Nanobody variants against a YhbY family RNA-binding protein

The target is an archaeal YhbY family RNA-binding protein, or possibly one domain of it: MPKKPAPAPLSHHQLEPALRIGKAGITEETIKKLTHILKKNKTVKVKFLASAIQDNKKQLAEQLADSTNTKIVHRVGFVVVLARKS

The starting binder is a nanobody, numbered sequentially along its chain: QVQLVETGGGLVQAGGSLRLSCAASGRTSFILIMAWFRQAPGTEREFVALIRKSGKTEYADSVKGRFVISRDNDKNMAYLQMNSLKSEDTAIYYCGAMDPYNSGSYRDESNYNYWGQGTQVTVSS

Here is the predicted structure of the unmutated complex.
Amino acid sequence: MPKKPAPAPLSHHQLEPALRIGKAGITEETIKKLTHILKKNKTVKVKFLASAIQDNKKQLAEQLADSTNTKIVHRVGFVVVLARKS
Amino acid sequence: QVQLVETGGGLVQAGGSLRLSCAASGRTSFILIMAWFRQAPGTEREFVALIRKSGKTEYADSVKGRFVISRDNDKNMAYLQMNSLKSEDTAIYYCGAMDPYNSGSYRDESNYNYWGQGTQVTVSS
Repeated sequence: MPKKPAPAPLSHHQLEPALRIGKAGITEETIKKLTHILKKNKTVKVKFLASAIQDNKKQLAEQLADSTNTKIVHRVGFVVVLARKS
Repeated sequence: QVQLVETGGGLVQAGGSLRLSCAASGRTSFILIMAWFRQAPGTEREFVALIRKSGKTEYADSVKGRFVISRDNDKNMAYLQMNSLKSEDTAIYYCGAMDPYNSGSYRDESNYNYWGQGTQVTVSS
């Protein structure tokens, strides 16, 4: 059963994105980096650069969350905050 | 890589039901989406239903309310329950799987990395 989103936690990731996704899109390297960050942090802020996106921001955010077994706790514009489910 | 095997096709009367199964093997931890597409003779392969790793589903309008897709991530299985079958549902049904590196539409067959050989469903009047 998926957990409800936690309140937006205060962390250094709220100030700057831990990861930026550009024209190469979501790659194996992207998922590897995100997984490593999530071992040390409950949440991670990710920014999609305009070159990565057309009209699919929501799909890409959901794809990234599914691929890392995380949930979206905040999504505004090109920024997504993901949280570990456990 | 990933191998997909469909089962459960056959001949059924209109109004009847069939359940298709798709078994995935190999490097299945990379599968983001499992989906069913179908192709009738003389047509292009068309999207039927998909299920994401999270359990969220999407359906083509033509099957919504009649077909139900489900997934068992532990067994690497996807299922398509087809109810209230119509003659226009006659087609070869293909199981497809998508890894997490595609950024295109989940309904576009060109974004799926792995395909089964297909299973025939024939709906008679």

Every structure and outcome below is a computed prediction, and none rests on a binding measurement.

1. The substitution S103→T, in the binder's CDR3, ranks lower than the starting design. Threonine keeps the hydroxyl of serine and adds a methyl group. Neither the start nor the variant can be placed reliably on the target, so contacts cannot explain the difference. The start remains the running best.

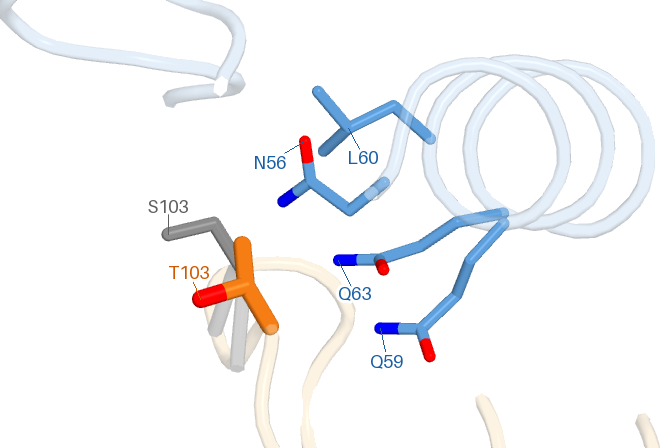
S103→T near target N56, Q59, L60 and Q63, with the old side chain in gray, the new one in orange and target residues in blue. Only one of the repeated predictions is pictured each time, with dashes for its possible hydrogen bonds; the text follows the consensus of the predictions, so the two can differ.

2. G104→D, the next position in CDR3, is predicted to be damaging. Aspartate adds a negative charge and restricts a backbone that glycine leaves flexible. The binding mode is still uncertain, so the cause is unknown, and G104 stays.

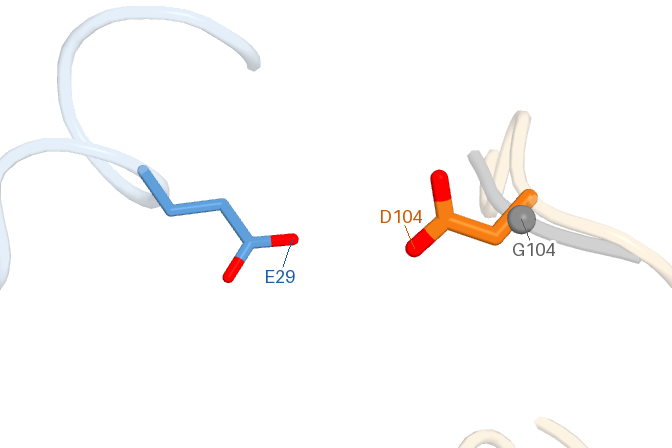
G104→D near target E29, with the old binder laid onto the new pose.

3. With S103→G, the binder is predicted to bind more weakly than the start. This removes the side chain and loosens the loop, but again there is no dependable model of the complex to interpret. The serine is retained.

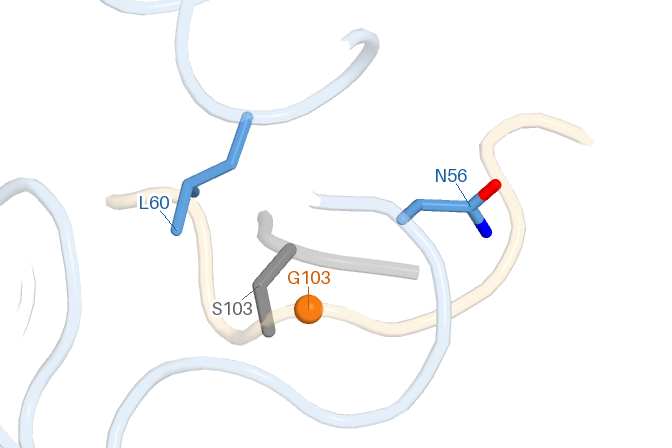
S103→G with target N56 and L60.

4. In CDR2, R52→N ranks lower than the start. A long, positive side chain gives way to a shorter, neutral amide. The position of the binder remains unresolved, leaving no contacts to account for the result, and the substitution is dropped.

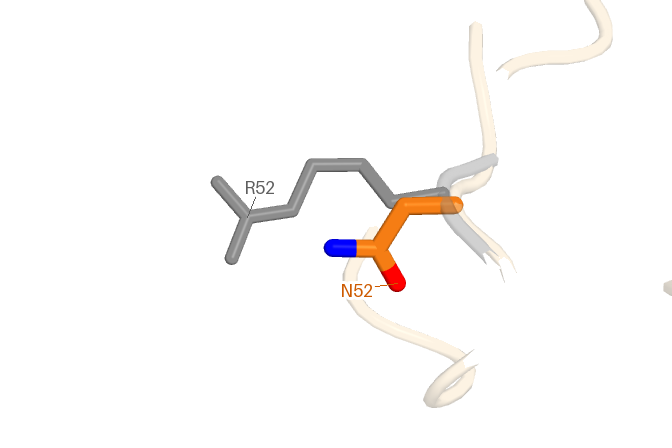
R52→N with the old binder laid onto the new pose and no target residue close enough to be drawn.

5. Combining R52→Y in CDR2 with S105→D in CDR3 is predicted to be damaging. The pair introduces an aromatic ring and makes the binder more negative. With no trustworthy pose and no test of either substitution alone, the loss cannot be assigned. The start is still the running best.

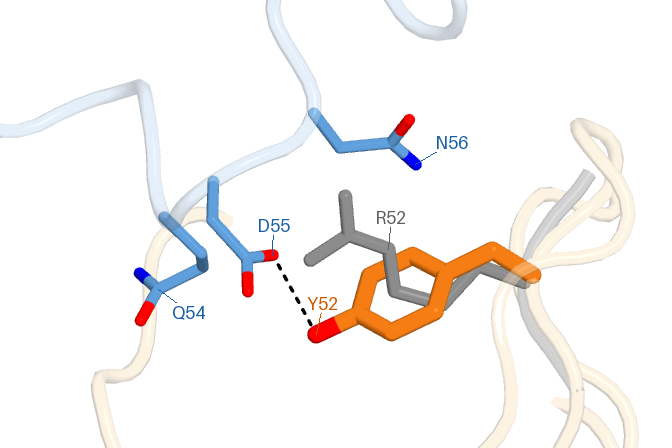
R52→Y near target Q54, D55 and N56, with the old binder laid onto the new pose.

6. Y101→G, in CDR3, ranks far higher than the start. The binder now takes up a well-defined position, in which the backbone of G101 hydrogen-bonds to Q63 on a target helix. A plausible inference is that the tyrosine ring obstructs this approach, or that glycine lets the loop bend into a suitable shape. Removing a side chain can help when the backbone is what makes the contact. This variant becomes the running best.

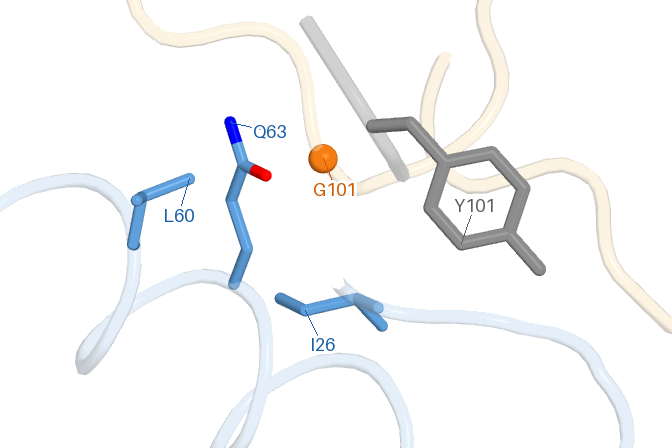
Y101→G with target I26, L60 and Q63, the old binder laid onto the new pose.

7. S103→N is predicted to be tolerated, ranking about level with the running best. Serine hydrogen-bonds through its backbone to target N56 and Q59. Asparagine preserves those bonds, adds one to the backbone of target D55, and rests against target N56 and L60. The added contacts bring no clear gain, perhaps because an amide must give up bonds to water to make them. The running best is unchanged.

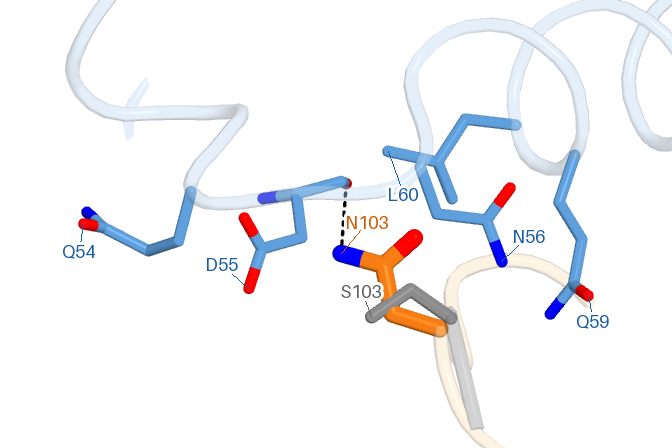
S103→N among target Q54, D55, N56, Q59 and L60.

8. The CDR3 substitution N102→Y leaves the ranking about the same. The backbone of N102 hydrogen-bonds to target Q59 and Q63, and tyrosine keeps only the bond to Q63. Binder S103 also loses its backbone bond to Q59, while binder F30 gains contact with target I26 and binder P100 with Q63. Gains and losses may cancel, and position 102 seems to work mainly through its backbone. The tyrosine is not adopted.

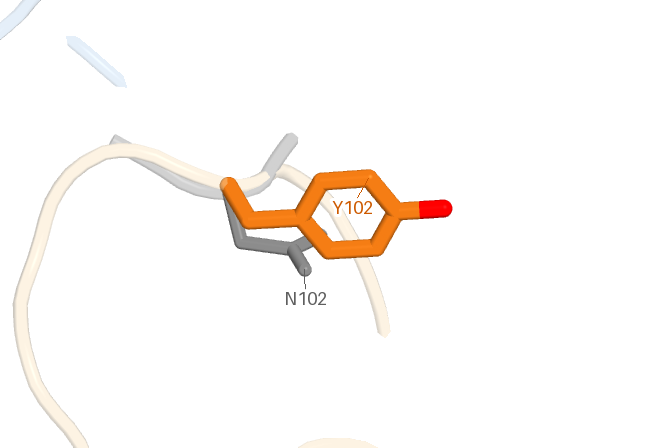
N102→Y, with no target residue close enough to be drawn.

9. F30→Q, in CDR1, is predicted to bind far more weakly. The phenylalanine lies against target T27, E28 and I31, where a loop meets a helix. With glutamine, the binder no longer has a reliable pose. The ring probably serves as an anchor by covering nonpolar surface, including that of I31, which a polar amide does poorly. F30 stays.

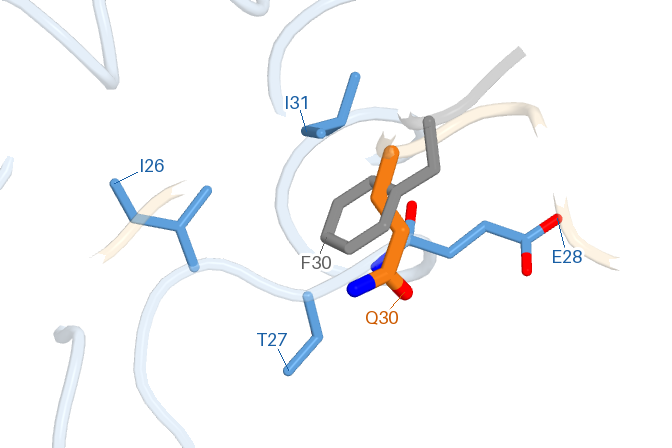
F30→Q with target I26, T27, E28 and I31.

10. Y106→S, in CDR3, ranks far lower. Tyrosine leans on target Q59 and hydrogen-bonds to target Q63, about one helical turn away. With serine, the placement of the whole binder becomes uncertain. Serine also has a hydroxyl, but presumably lacks the reach and flat surface needed to engage these glutamines. Y106 is kept.

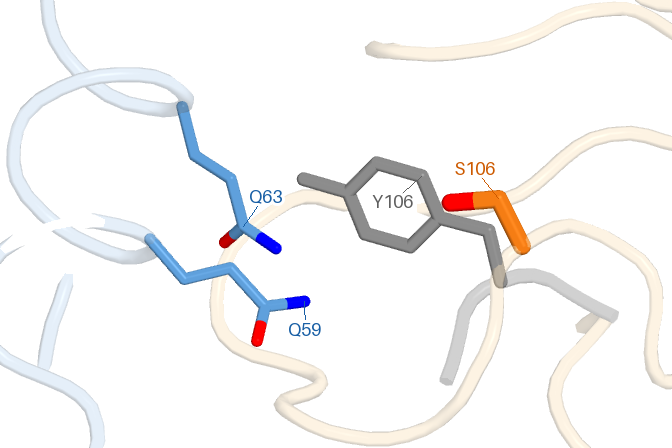
Y106→S with target Q59 and Q63.

11. R52→T, in CDR2, is predicted to be advantageous. Arginine only grazes target D66, despite their opposite charges. Threonine hydrogen-bonds to D66, and the backbone of binder K53 now does so too. The short side chain probably lets CDR2 settle around the carboxylate, making a well-placed hydroxyl more useful than a loosely placed charge. The earlier asparagine and tyrosine were tested without G101, so they are not direct comparisons. The running best now carries G101 and T52.

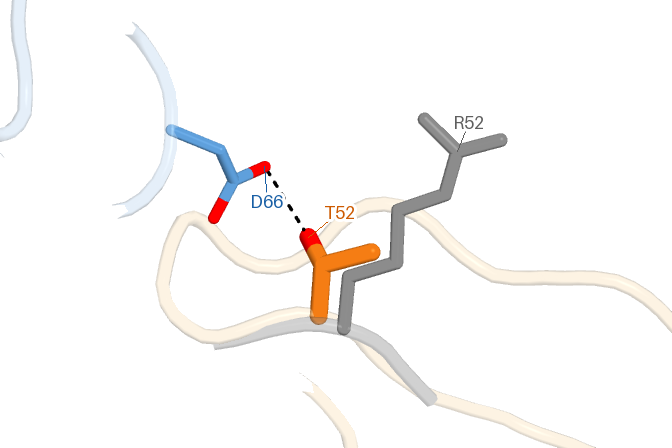
R52→T beside target D66.

12. A large drop in rank follows K56→V in CDR2. The binder's lysine makes only marginal contact with target D66, yet the valine variant has no dependable pose. That contact does not explain so large an effect. Lysine may contribute longer-range attraction, or the branched valine may disturb the loop. K56 is retained.

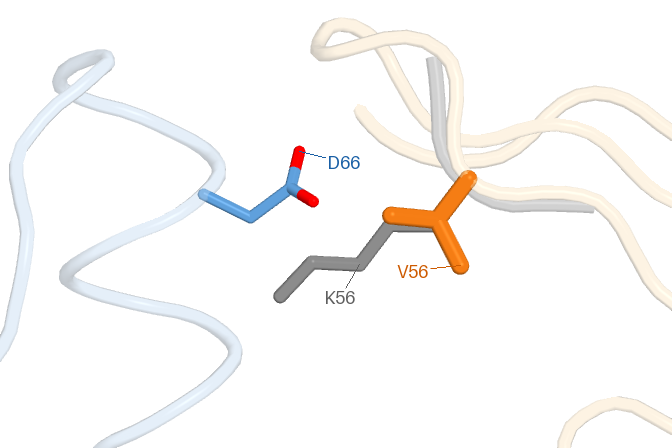
K56→V near target D66, with the variant laid onto the earlier design's pose.

13. Y106→W is predicted to bind more weakly. The tyrosine's hydrogen bond to target Q63 disappears, and tryptophan merely brushes target Q59 and Q63. Binder N102 also loses its backbone bond to Q59. Taken with the serine result, this suggests that the site needs both a ring and a suitably placed hydroxyl, as aromatic bulk alone preserves the pose but not the hydrogen bond. Tyrosine stays.

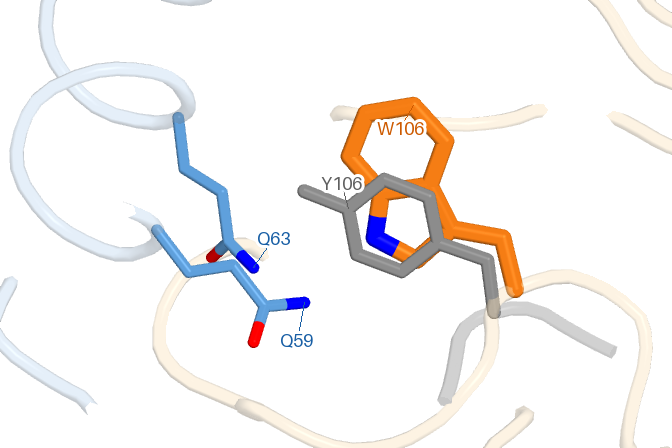
Y106→W with target Q59 and Q63.

14. Together, R27→E and F30→Q in CDR1 are predicted to be highly damaging. R27 forms a salt bridge with target E28, whereas glutamate has the same charge as E28 and hardly meets it. Q30 touches E28 and hydrogen-bonds to its backbone, but gives up the ring's contacts with target I26, T27 and I31. Binder S29 gains contact with E28, and binder S103 loses its backbone bond to target Q59. F30→Q already causes a large drop alone in variant 9, so the cost of the charge reversal is unclear. Neither is carried forward.

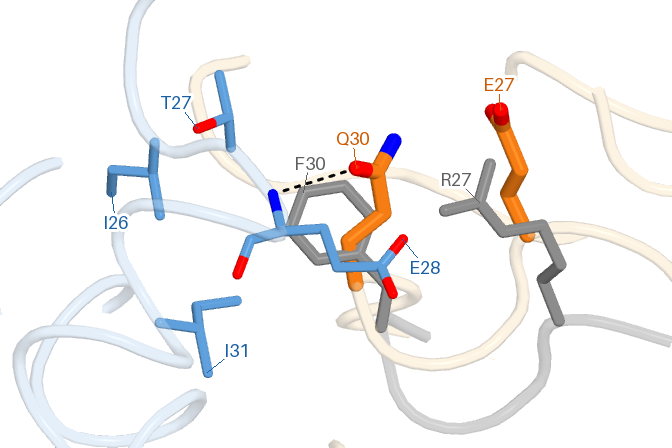
R27→E and F30→Q with target I26, T27, E28 and I31.

15. The variant with R27→L in CDR1 and S54→R in CDR2 ranks far lower. Leucine loses the salt bridge to target E28 and finds no lasting contact. S54 hydrogen-bonds to target D66 through both backbone and side chain, and arginine keeps only the backbone bond. It reaches target N69, K85 and the backbone of T70, but this brings its positive charge close to that of K85. The lost bonds and the repulsion may all contribute, and the pair is discarded.

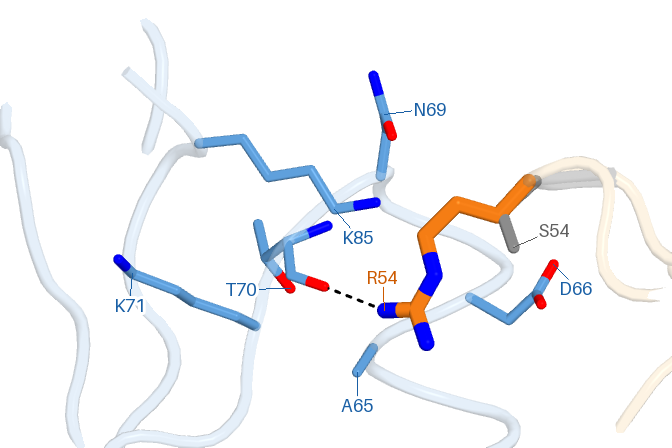
S54→R among target A65, D66, N69, T70, K71 and K85.

16. Pairing R27→S with S54→T is predicted to weaken binding. Serine at 27 has no persistent contact with the target, so the salt bridge to E28 is again missing. Threonine at 54 preserves the hydrogen bonds to target D66 and adds contact with target N69. The contacts point to position 27 as the likelier cause, although neither substitution is isolated. The drop is smaller than in variant 15, consistent with a hydroxyl suiting position 54 better than arginine. R27 and S54 remain.

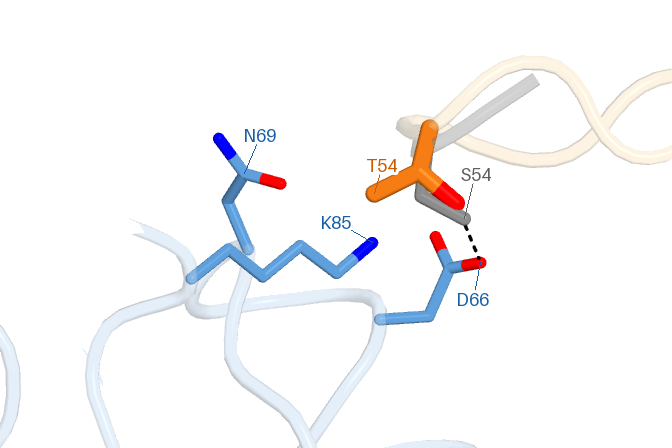
S54→T with target D66, N69 and K85.

17. F30→G ranks lower than the running best. The ring's contacts with target I26, T27, E28 and I31 shrink to a faint touch on E28 and I31. Binder S29 comes against E28, while binder S103 loses its backbone bond to target Q59. Both replacements tried at position 30 thus support a role for the ring. Glutamine may cost more than glycine because it also puts a polar group against nonpolar surface. F30 is kept.

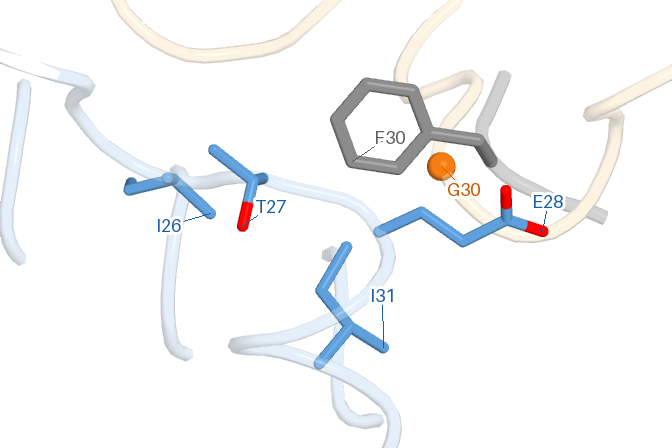
F30→G with target I26, T27, E28 and I31.

18. With N102→R and S103→T in CDR3, the binder is predicted to bind more tightly. R102 keeps the backbone hydrogen bond to target Q63, though both positions lose their backbone bonds to target Q59. Where serine rests against target N56, threonine also reaches Q59 and L60, and binder Y106 gains a hydrogen bond to Q59. The added methyl may suit the nonpolar L60, but the two substitutions cannot be credited separately. S103→T alone ranks lower in variant 1, before the pose is established, so its effect may depend on context. Both join the running best.

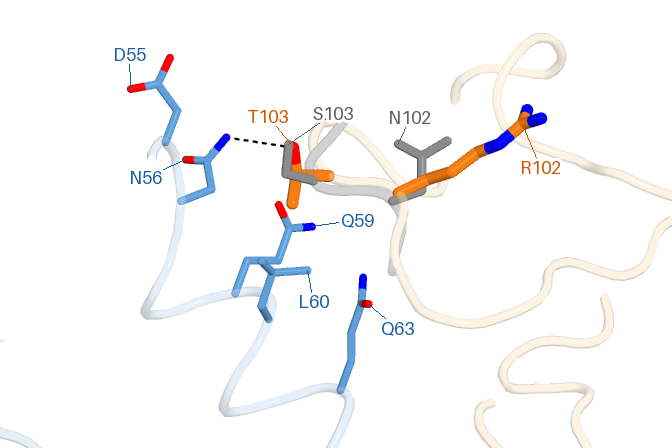
N102→R and S103→T with target D55, N56, Q59, L60 and Q63.

19. T52→L in CDR2 with T103→I in CDR3 is predicted to be damaging. Leucine still touches target D66 but cannot hydrogen-bond to it, and the backbone bonds from binder K53 and S54 to D66 go as well. Isoleucine meets the same target residues as threonine, N56, Q59 and L60, while binder Y106 loses its bond to Q59. A new salt bridge from binder K56 to D66 and contact between binder L32 and target S67 do not make up the difference. The disrupted bonding around D66 is a likely cause, though position 103 may contribute. Both threonines stay.

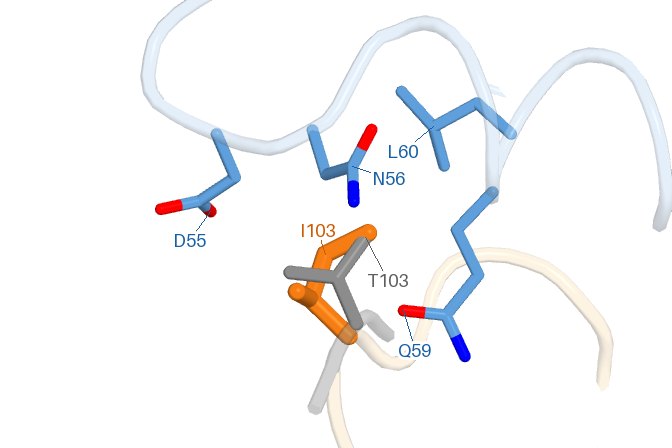
T103→I with target D55, N56, Q59 and L60.

The best design overall is variant 18, which carries R52→T, Y101→G, N102→R and S103→T. It ranks far higher than the start, and its interface is modelled with confidence.

Its sequence is: QVQLVETGGGLVQAGGSLRLSCAASGRTSFILIMAWFRQAPGTEREFVALITKSGKTEYADSVKGRFVISRDNDKNMAYLQMNSLKSEDTAIYYCGAMDPGRTGSYRDESNYNYWGQGTQVTVSS

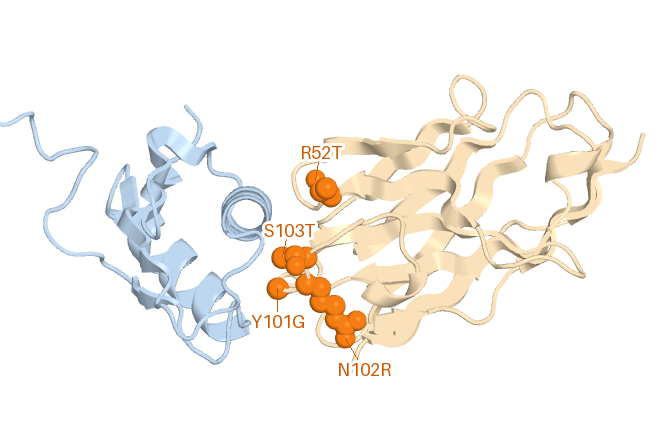
The whole final complex, with the target in pale blue, the binder in pale orange and the side chains that differ from the start as orange spheres.

The predictions favor a binder that engages three neighbouring parts of this target. At target I26, T27, E28 and I31, they favor an aromatic ring at binder position 30, with S29 hydrogen-bonding to E28. R27 supplies a salt bridge to E28 and appears worth keeping, although it is only ever replaced as part of a pair.

Along the target helix bearing Q59, L60 and Q63, they favor a close approach by the CDR3 backbone, with glycine at 101 giving the largest gain. Tyrosine at 106 provides a ring and hydrogen bonds to the glutamines. Position 102 accepts varied side chains, and the preferred combination is R102 with T103, the latter resting against target N56, Q59 and L60.

Around target D66, they favor small hydroxyl side chains at binder positions 52 and 54, supported by CDR2 backbone hydrogen bonds, with lysine retained at 56. The changes to avoid are restoring tyrosine at 101, removing the ring at 30, putting serine or tryptophan at 106, and putting valine at 56. Paired substitutions also caution against a nonpolar side chain at 52 and a positive charge reaching from 54 toward target K85.